User: The target is an Rrf2 family transcriptional regulator from Acetobacteraceae.

Target sequence: MIATRFSVATHIMLLMATEPVGRLTSPRIAVSVNTNPVVVRRIMRLLARAGLVHVRRGQGGASLGREAAGISLDDVWCAVHPAPAPPLLPLHASPDPGCPVGSQVPWLFGDVFLGAETAMRVALAATSLADMKARLGTPTERPDGVSS

Starting nanobody, numbered sequentially like the target: QVQLQESGGGLVAAGGSLRLSCAASGNISSLFSIGWYRQAPGKERELVASIFSSGFTVYADSVKGRFTISRDNAKNTVYLAMASLKPEDTAVYYCAALSRANRSVSRIFRPELDYWGQGTQVTVSS

A model of the two together, with the target as the first chain:
Amino acid sequence: MIATRFSVATHIMLLMATEPVGRLTSPRIAVSVNTNPVVVRRIMRLLARAGLVHVRRGQGGASLGREAAGISLDDVWCAVHPAPAPPLLPLHASPDPGCPVGSQVPWLFGDVFLGAETAMRVALAATSLADMKARLGTPTERPDGVSS
Amino acid sequence: QVQLQESGGGLVAAGGSLRLSCAASGNISSLFSIGWYRQAPGKERELVASIFSSGFTVYADSVKGRFTISRDNAKNTVYLAMASLKPEDTAVYYCAALSRANRSVSRIFRPELDYWGQGTQVTVSS
């Protein structure tokens, strides 16, 4: 099961892209994300280590480490899954080597599952933080609950 | 160490076809992806198509449906089949590869590749 770590990290990055520089603090982040401040601090450390955020003590909080257009969602994924990272779709252990199917699982499922993970990573790499910010300002396909 | 050698470029009329080849040699098992990039006069290098070690492929929107990337593992060669060529496709085409040691997928799109060929000219006449 994929933990929500990536989703929380992406939410944090989007706050960084939309808030005035230096105004975003850990308490404000924790409220918006609706999560434990300990979780926020851990994710912030990972993002800072990857150069995606800059954190200043007593100086108005955190800001983006580089331009939003130069940050992809794959950059965020990599930051919060530092090496060594388990595969997205791990294989079950030790299928029967005496079975014609079981003996081929490691390479066959490995190839297919690596392909699926690659497809996800490519999709994330094609979407920038700036793209995500632009979609916030231009809602599309949103259910119409306001005008009725 | 990986070396990449392109071939197959040339002059072709609009609507025509070409097939580019990229022969890879050296430590090929160390590669995460091999792909094609192009640089038109006065423009930046851009992704055309890439194939990952998993077999997954990506294409620039401008070439989808017209170009096909494929791989022949026995020959350690990656091909770019180009059909329905347009004058806008005129460029130097480069083969480039990303190492498994640096498996950041974003590098394919920036681009920031570890190995580059010398390029082959494709000219599409109107």

All structures and binding outcomes here are computed rather than measured.

Does the nanobody's F52V, R110Y variant show enhanced affinity over the starting design, our reference?

Expert: No, predicted affinity is diminished. In the reference, F52 packs against target T118 and V122, while R110 forms a salt bridge with target D75. Valine is smaller and tyrosine uncharged, so either could hurt, but the variant has no reliable pose to inspect.

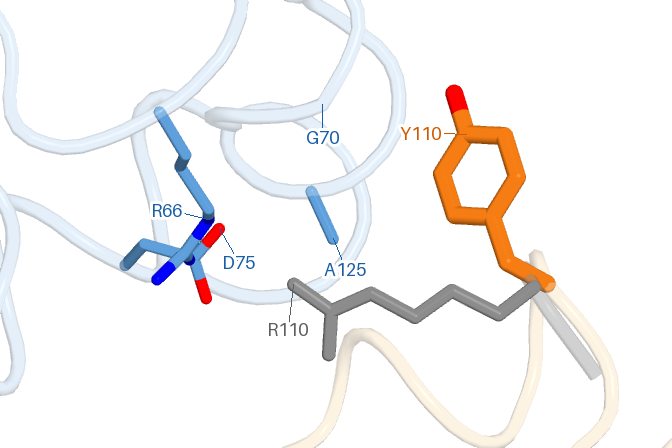
R110Y overlaid on the reference pose, with the old side chain gray, the new one orange, and target R66, G70 and D75 blue. The close-ups each come from a single predicted structure, whose polar contacts are dashed; only those that persist from model to model count as bonds in the text.

User: How would you describe the impact of S106E on binding?

Expert: Negative, the prediction suggests. S106, in CDR3, hydrogen-bonds to target S72. Glutamate's placement is uncertain, but it may be too long, and target D74 and D75 could repel it.

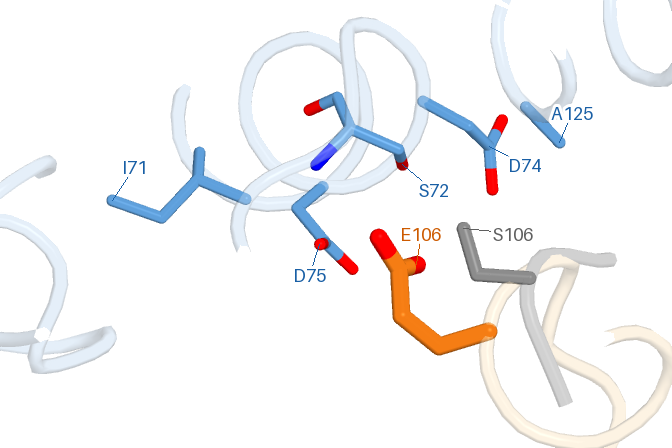
S106E overlaid on the reference pose, with target S72, D74 and D75.

User: With F52R and S106Y, does the binder become less sticky?

Expert: Yes, it is predicted to be less sticky, and no clear pose emerges. Charge replaces F52's hydrophobic ring, and a bulky ring replaces the serine bonded to target S72. Either could be responsible.

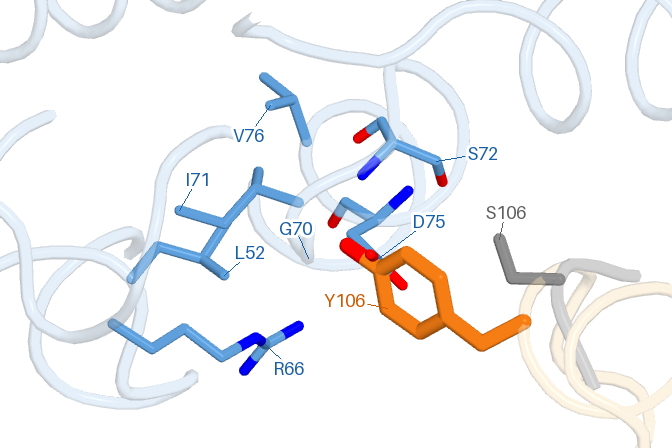
S106Y overlaid on the reference pose, with target R66, S72 and D75.

User: Is the effect of V105A with E112D positive, negative, or null?

Expert: Negative for predicted affinity. V105 nestles against target R121, V122 and A125, whereas E112 has no lasting contact. Alanine may fill that space poorly, though the pose is uncertain and neither mutation is tested alone.

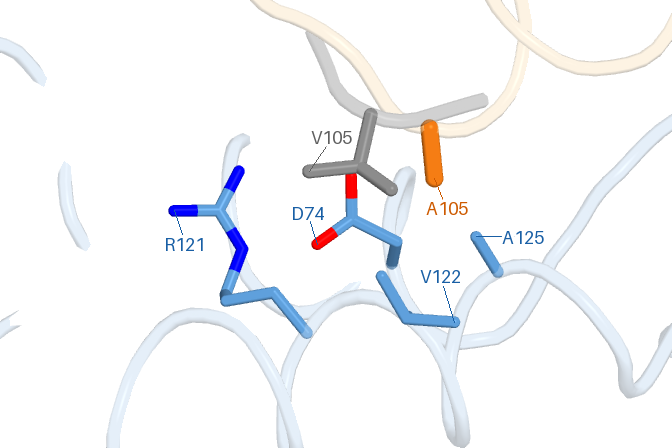
V105A overlaid on the reference pose, with target R121, V122 and A125.

User: What is the expected outcome of F56Y with F109V?

Expert: Binding is expected to be about unchanged, so the reference stays. Y56 keeps target T118 and V122 but loses A119, and V109 gives up target V122 and A125. Two gains may compensate: a salt bridge from R103 to target E117, and a hydrogen bond from S106 to target D74.

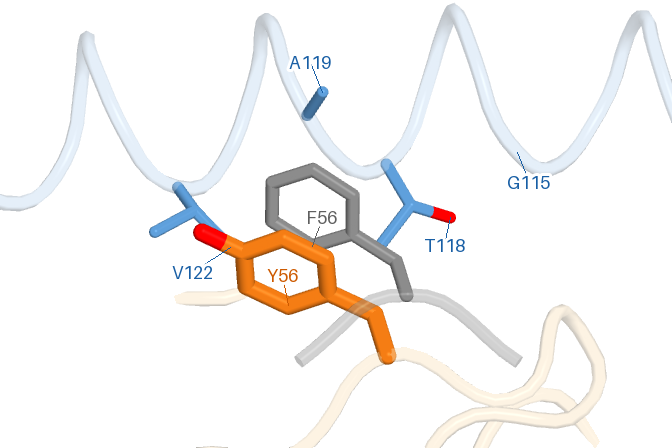
F56Y with target T118, A119 and V122.

User: Does the S54G, F109Y variant show enhanced affinity over the reference?

Expert: Yes, predicted affinity is enhanced, and this becomes the reference. S54, in CDR2, rests against target L114, whereas glycine only grazes target D111 and L114. Y109 keeps target A125 but loses V122. These sparser contacts don't explain the gain.

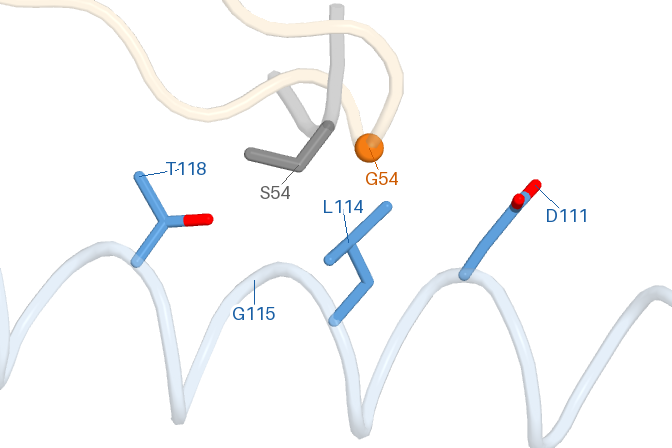
S54G with target D111, L114 and T118.

User: How would you describe the impact of F52D with F56V?

Expert: Strongly negative for predicted binding, with no dependable pose. Both CDR2 rings cover target T118 and V122, and F56 also reaches target A119. A carboxylate and a short branched side chain probably cover this largely nonpolar helix face poorly.

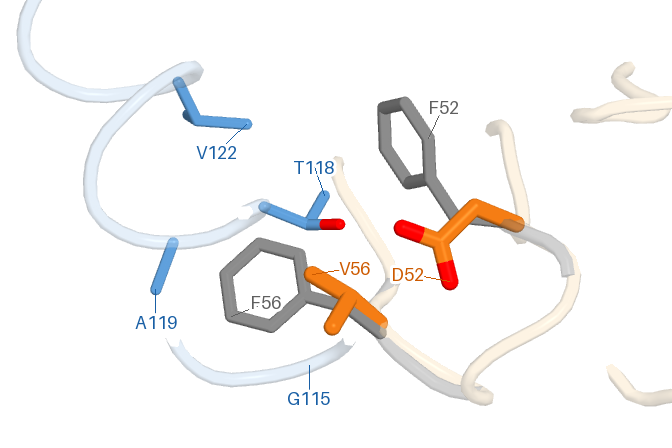
F52D and F56V overlaid on the reference pose, with target T118, A119 and V122.

User: With R103K and S106L, does the binder become less sticky?

Expert: Yes, far less sticky in the prediction. R103 forms a salt bridge with target E117 and a backbone hydrogen bond with target R121, while S106 bonds to target S72 and D74. The new contacts are unresolved. Lysine keeps the charge, but leucine adds bulk and lacks serine's hydroxyl, a plausible though unisolated cause.

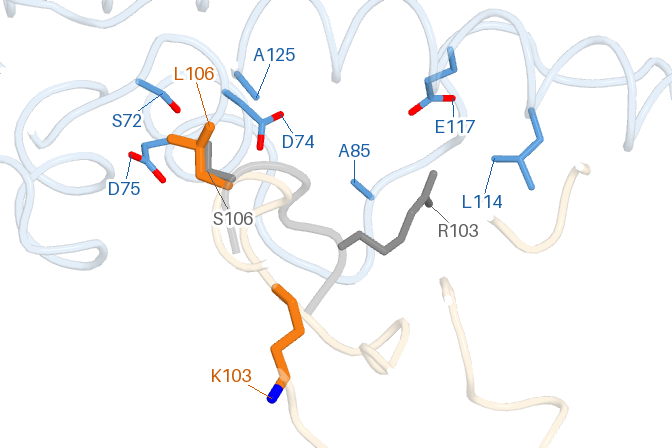
R103K and S106L overlaid on the reference pose, with target S72, D74 and E117.

User: Is the effect of R110H on affinity positive, negative, or null?

Expert: Negative, with a large predicted loss and no trustworthy pose. R110 pairs with target D75, despite the nearby positive charge of target R66. Histidine, shorter and mostly neutral, probably cannot sustain that salt bridge.

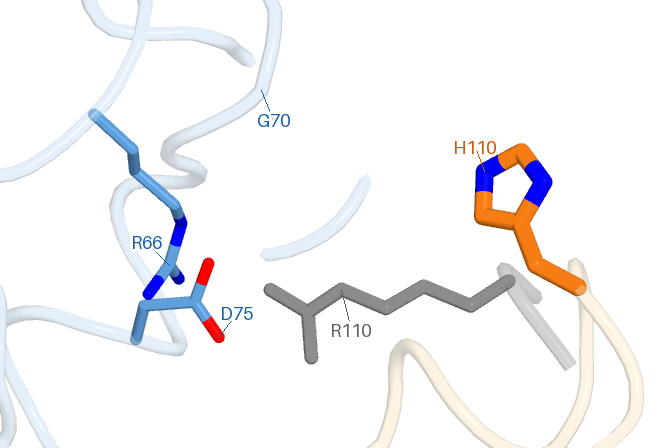
R110H with target R66, G70 and D75.

User: What is the expected outcome of S104T with Y109H?

Expert: Greatly diminished binding is expected. S104 brushes target D74, D75, C78 and R121, and Y109 leans on target A125. Threonine's extra methyl might crowd the site, or histidine might pack poorly, but the variant cannot be placed well enough to tell.

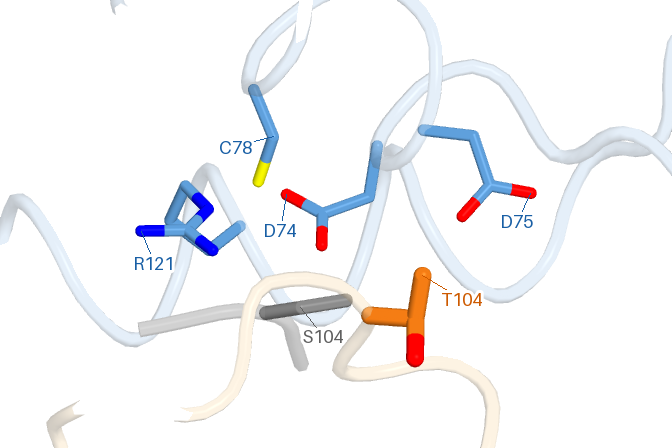
S104T with target D74, D75, C78 and R121.

User: Does the I108V variant show enhanced affinity over the reference?

Expert: Yes, computed affinity is enhanced, and I108V joins the reference. Neither residue steadily touches the target. Elsewhere, R103 gains a hydrogen bond to the backbone of target H81, while F52 loses target V122 and Y109 loses target A125. The smaller side chain may let CDR3 settle differently.

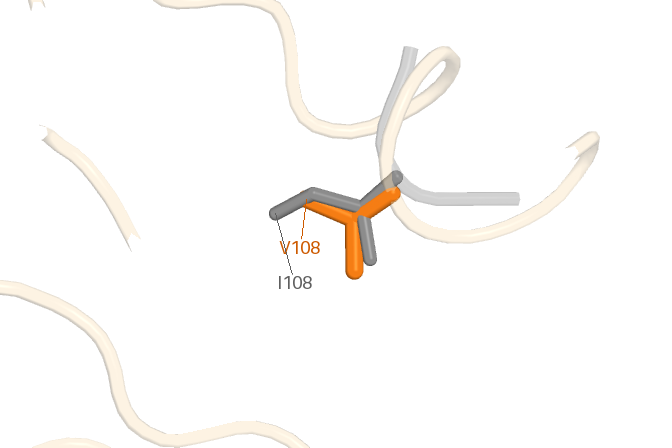
I108V, with no target residue close enough to draw.

User: How would you describe the impact of G54S?

Expert: Negligible for predicted binding, so the reference keeps glycine. Serine packs against target L114 and hydrogen-bonds to target T118, and F52 regains target V122. Losing R103's bond to target H81 may offset these gains.

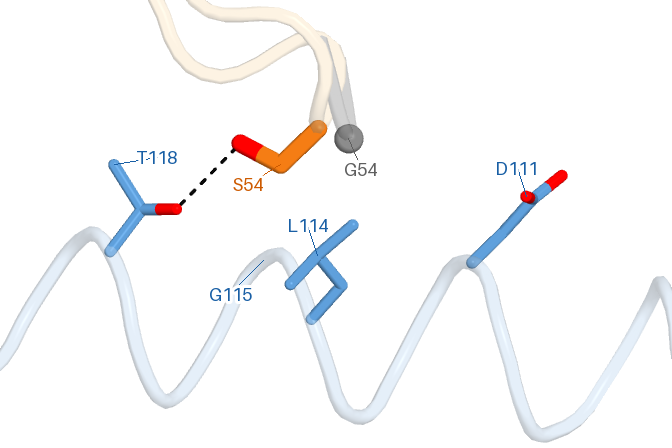
G54S with target D111, L114 and T118.

User: With G54S and R100D, does the binder become less sticky?

Expert: No, it is predicted to become stickier, and both mutations enter the reference. The contact changes seen with G54S recur, and R103 also no longer sits near the like-charged target R121. Since G54S alone is neutral, R100D appears to make the difference, although position 100 has no steady target contact before or after. Its reversed charge may influence how CDR3 sits.

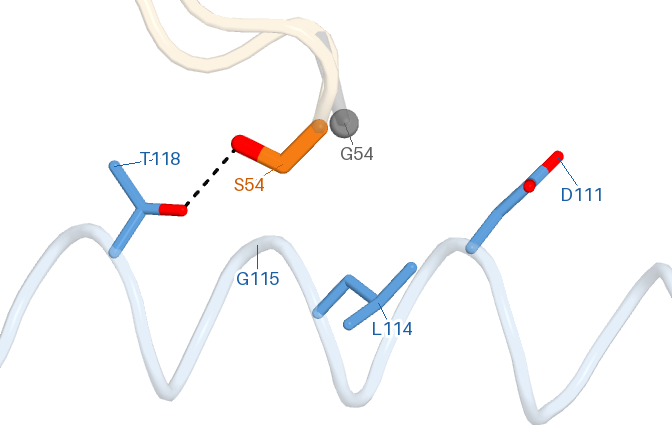
G54S with target L114, G115 and T118.

User: Is the effect of V105K on affinity positive, negative, or null?

Expert: Sharply negative, as modelled. V105 fits among target D74, R121, V122 and A125, with a backbone hydrogen bond to that aspartate. Lysine yields no convincing pose, probably because a long, positive side chain fits badly beside target R121.

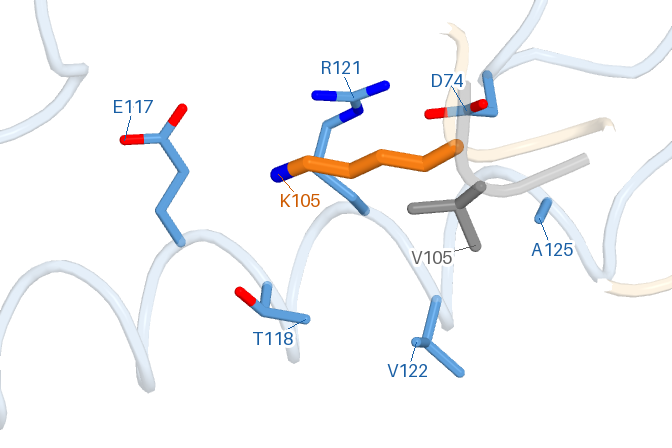
V105K overlaid on the reference pose, with target D74, R121, V122 and A125.

User: What is the expected outcome of F56K with S106N?

Expert: Much weaker binding is expected, with the pose unresolved. Lysine removes the ring covering target T118, A119 and V122, and asparagine may be too large to preserve S106's bonds to target S72 and D74. Their effects cannot be separated.

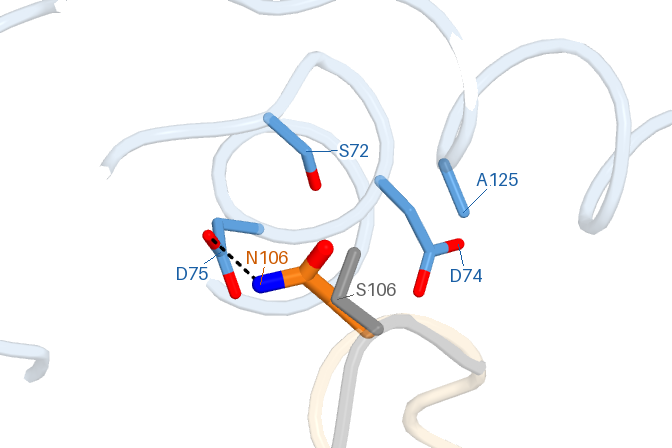
S106N overlaid on the reference pose, with target S72, D74 and D75.

User: Does the S54A, S106R variant show enhanced affinity over the reference?

Expert: No, predicted affinity is greatly diminished. Alanine lacks the hydroxyl that bonds to target T118, and arginine may overfill the space by target S72 and D74, despite the acidic surroundings. Without a credible pose, both remain inferences.

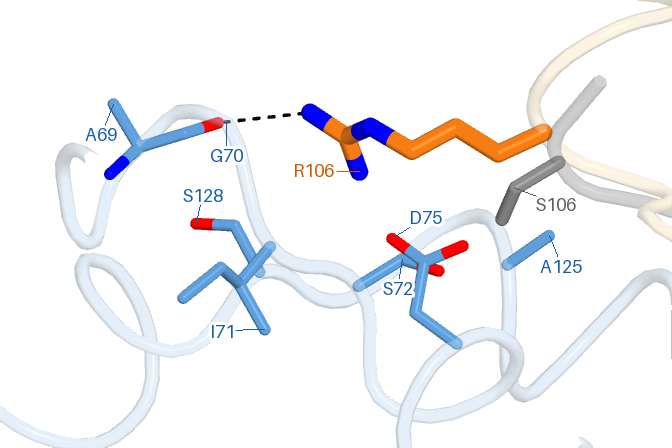
S106R with target G70, S72 and D75.

User: Which design is best overall?

Expert: The starting nanobody with R100D, I108V and F109Y, position 54 having returned to serine. It is predicted to bind far better than the start, with moderate confidence in the modelled interface.

Final sequence: QVQLQESGGGLVAAGGSLRLSCAASGNISSLFSIGWYRQAPGKERELVASIFSSGFTVYADSVKGRFTISRDNAKNTVYLAMASLKPEDTAVYYCAALSDANRSVSRVYRPELDYWGQGTQVTVSS

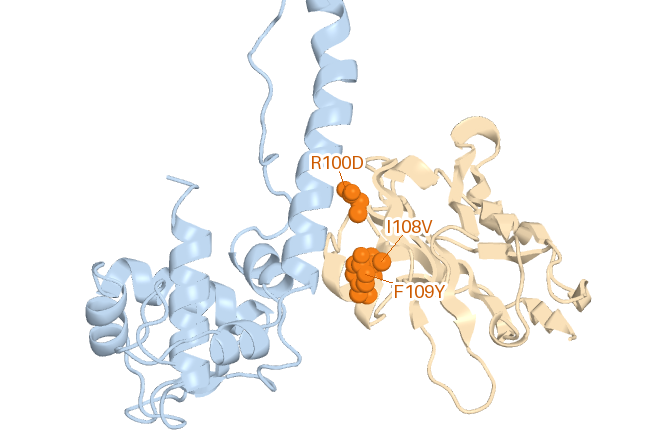
The final complex, with the target pale blue, the binder pale orange, and side chains differing from the start as orange spheres.

User: What does this target want from a binder?

Expert: The predictions favor hydrophobic cover for the target helix bearing T118, A119, V122 and A125. The binder supplies aromatic F52, F56 and Y109, along with compact V58 and V105. Beside that patch, they favor a small hydrogen-bonding serine at binder position 106, facing target S72 and D74, and arginine at 110 to reach target D75. Binder position 54 accepts serine or glycine, while V108 and D100 appear to help indirectly.

They disfavor lysine at binder position 105 and histidine at 110. They also argue against charged residues at 52 or 56 and anything larger than serine at 106, although most of that evidence comes from paired mutations.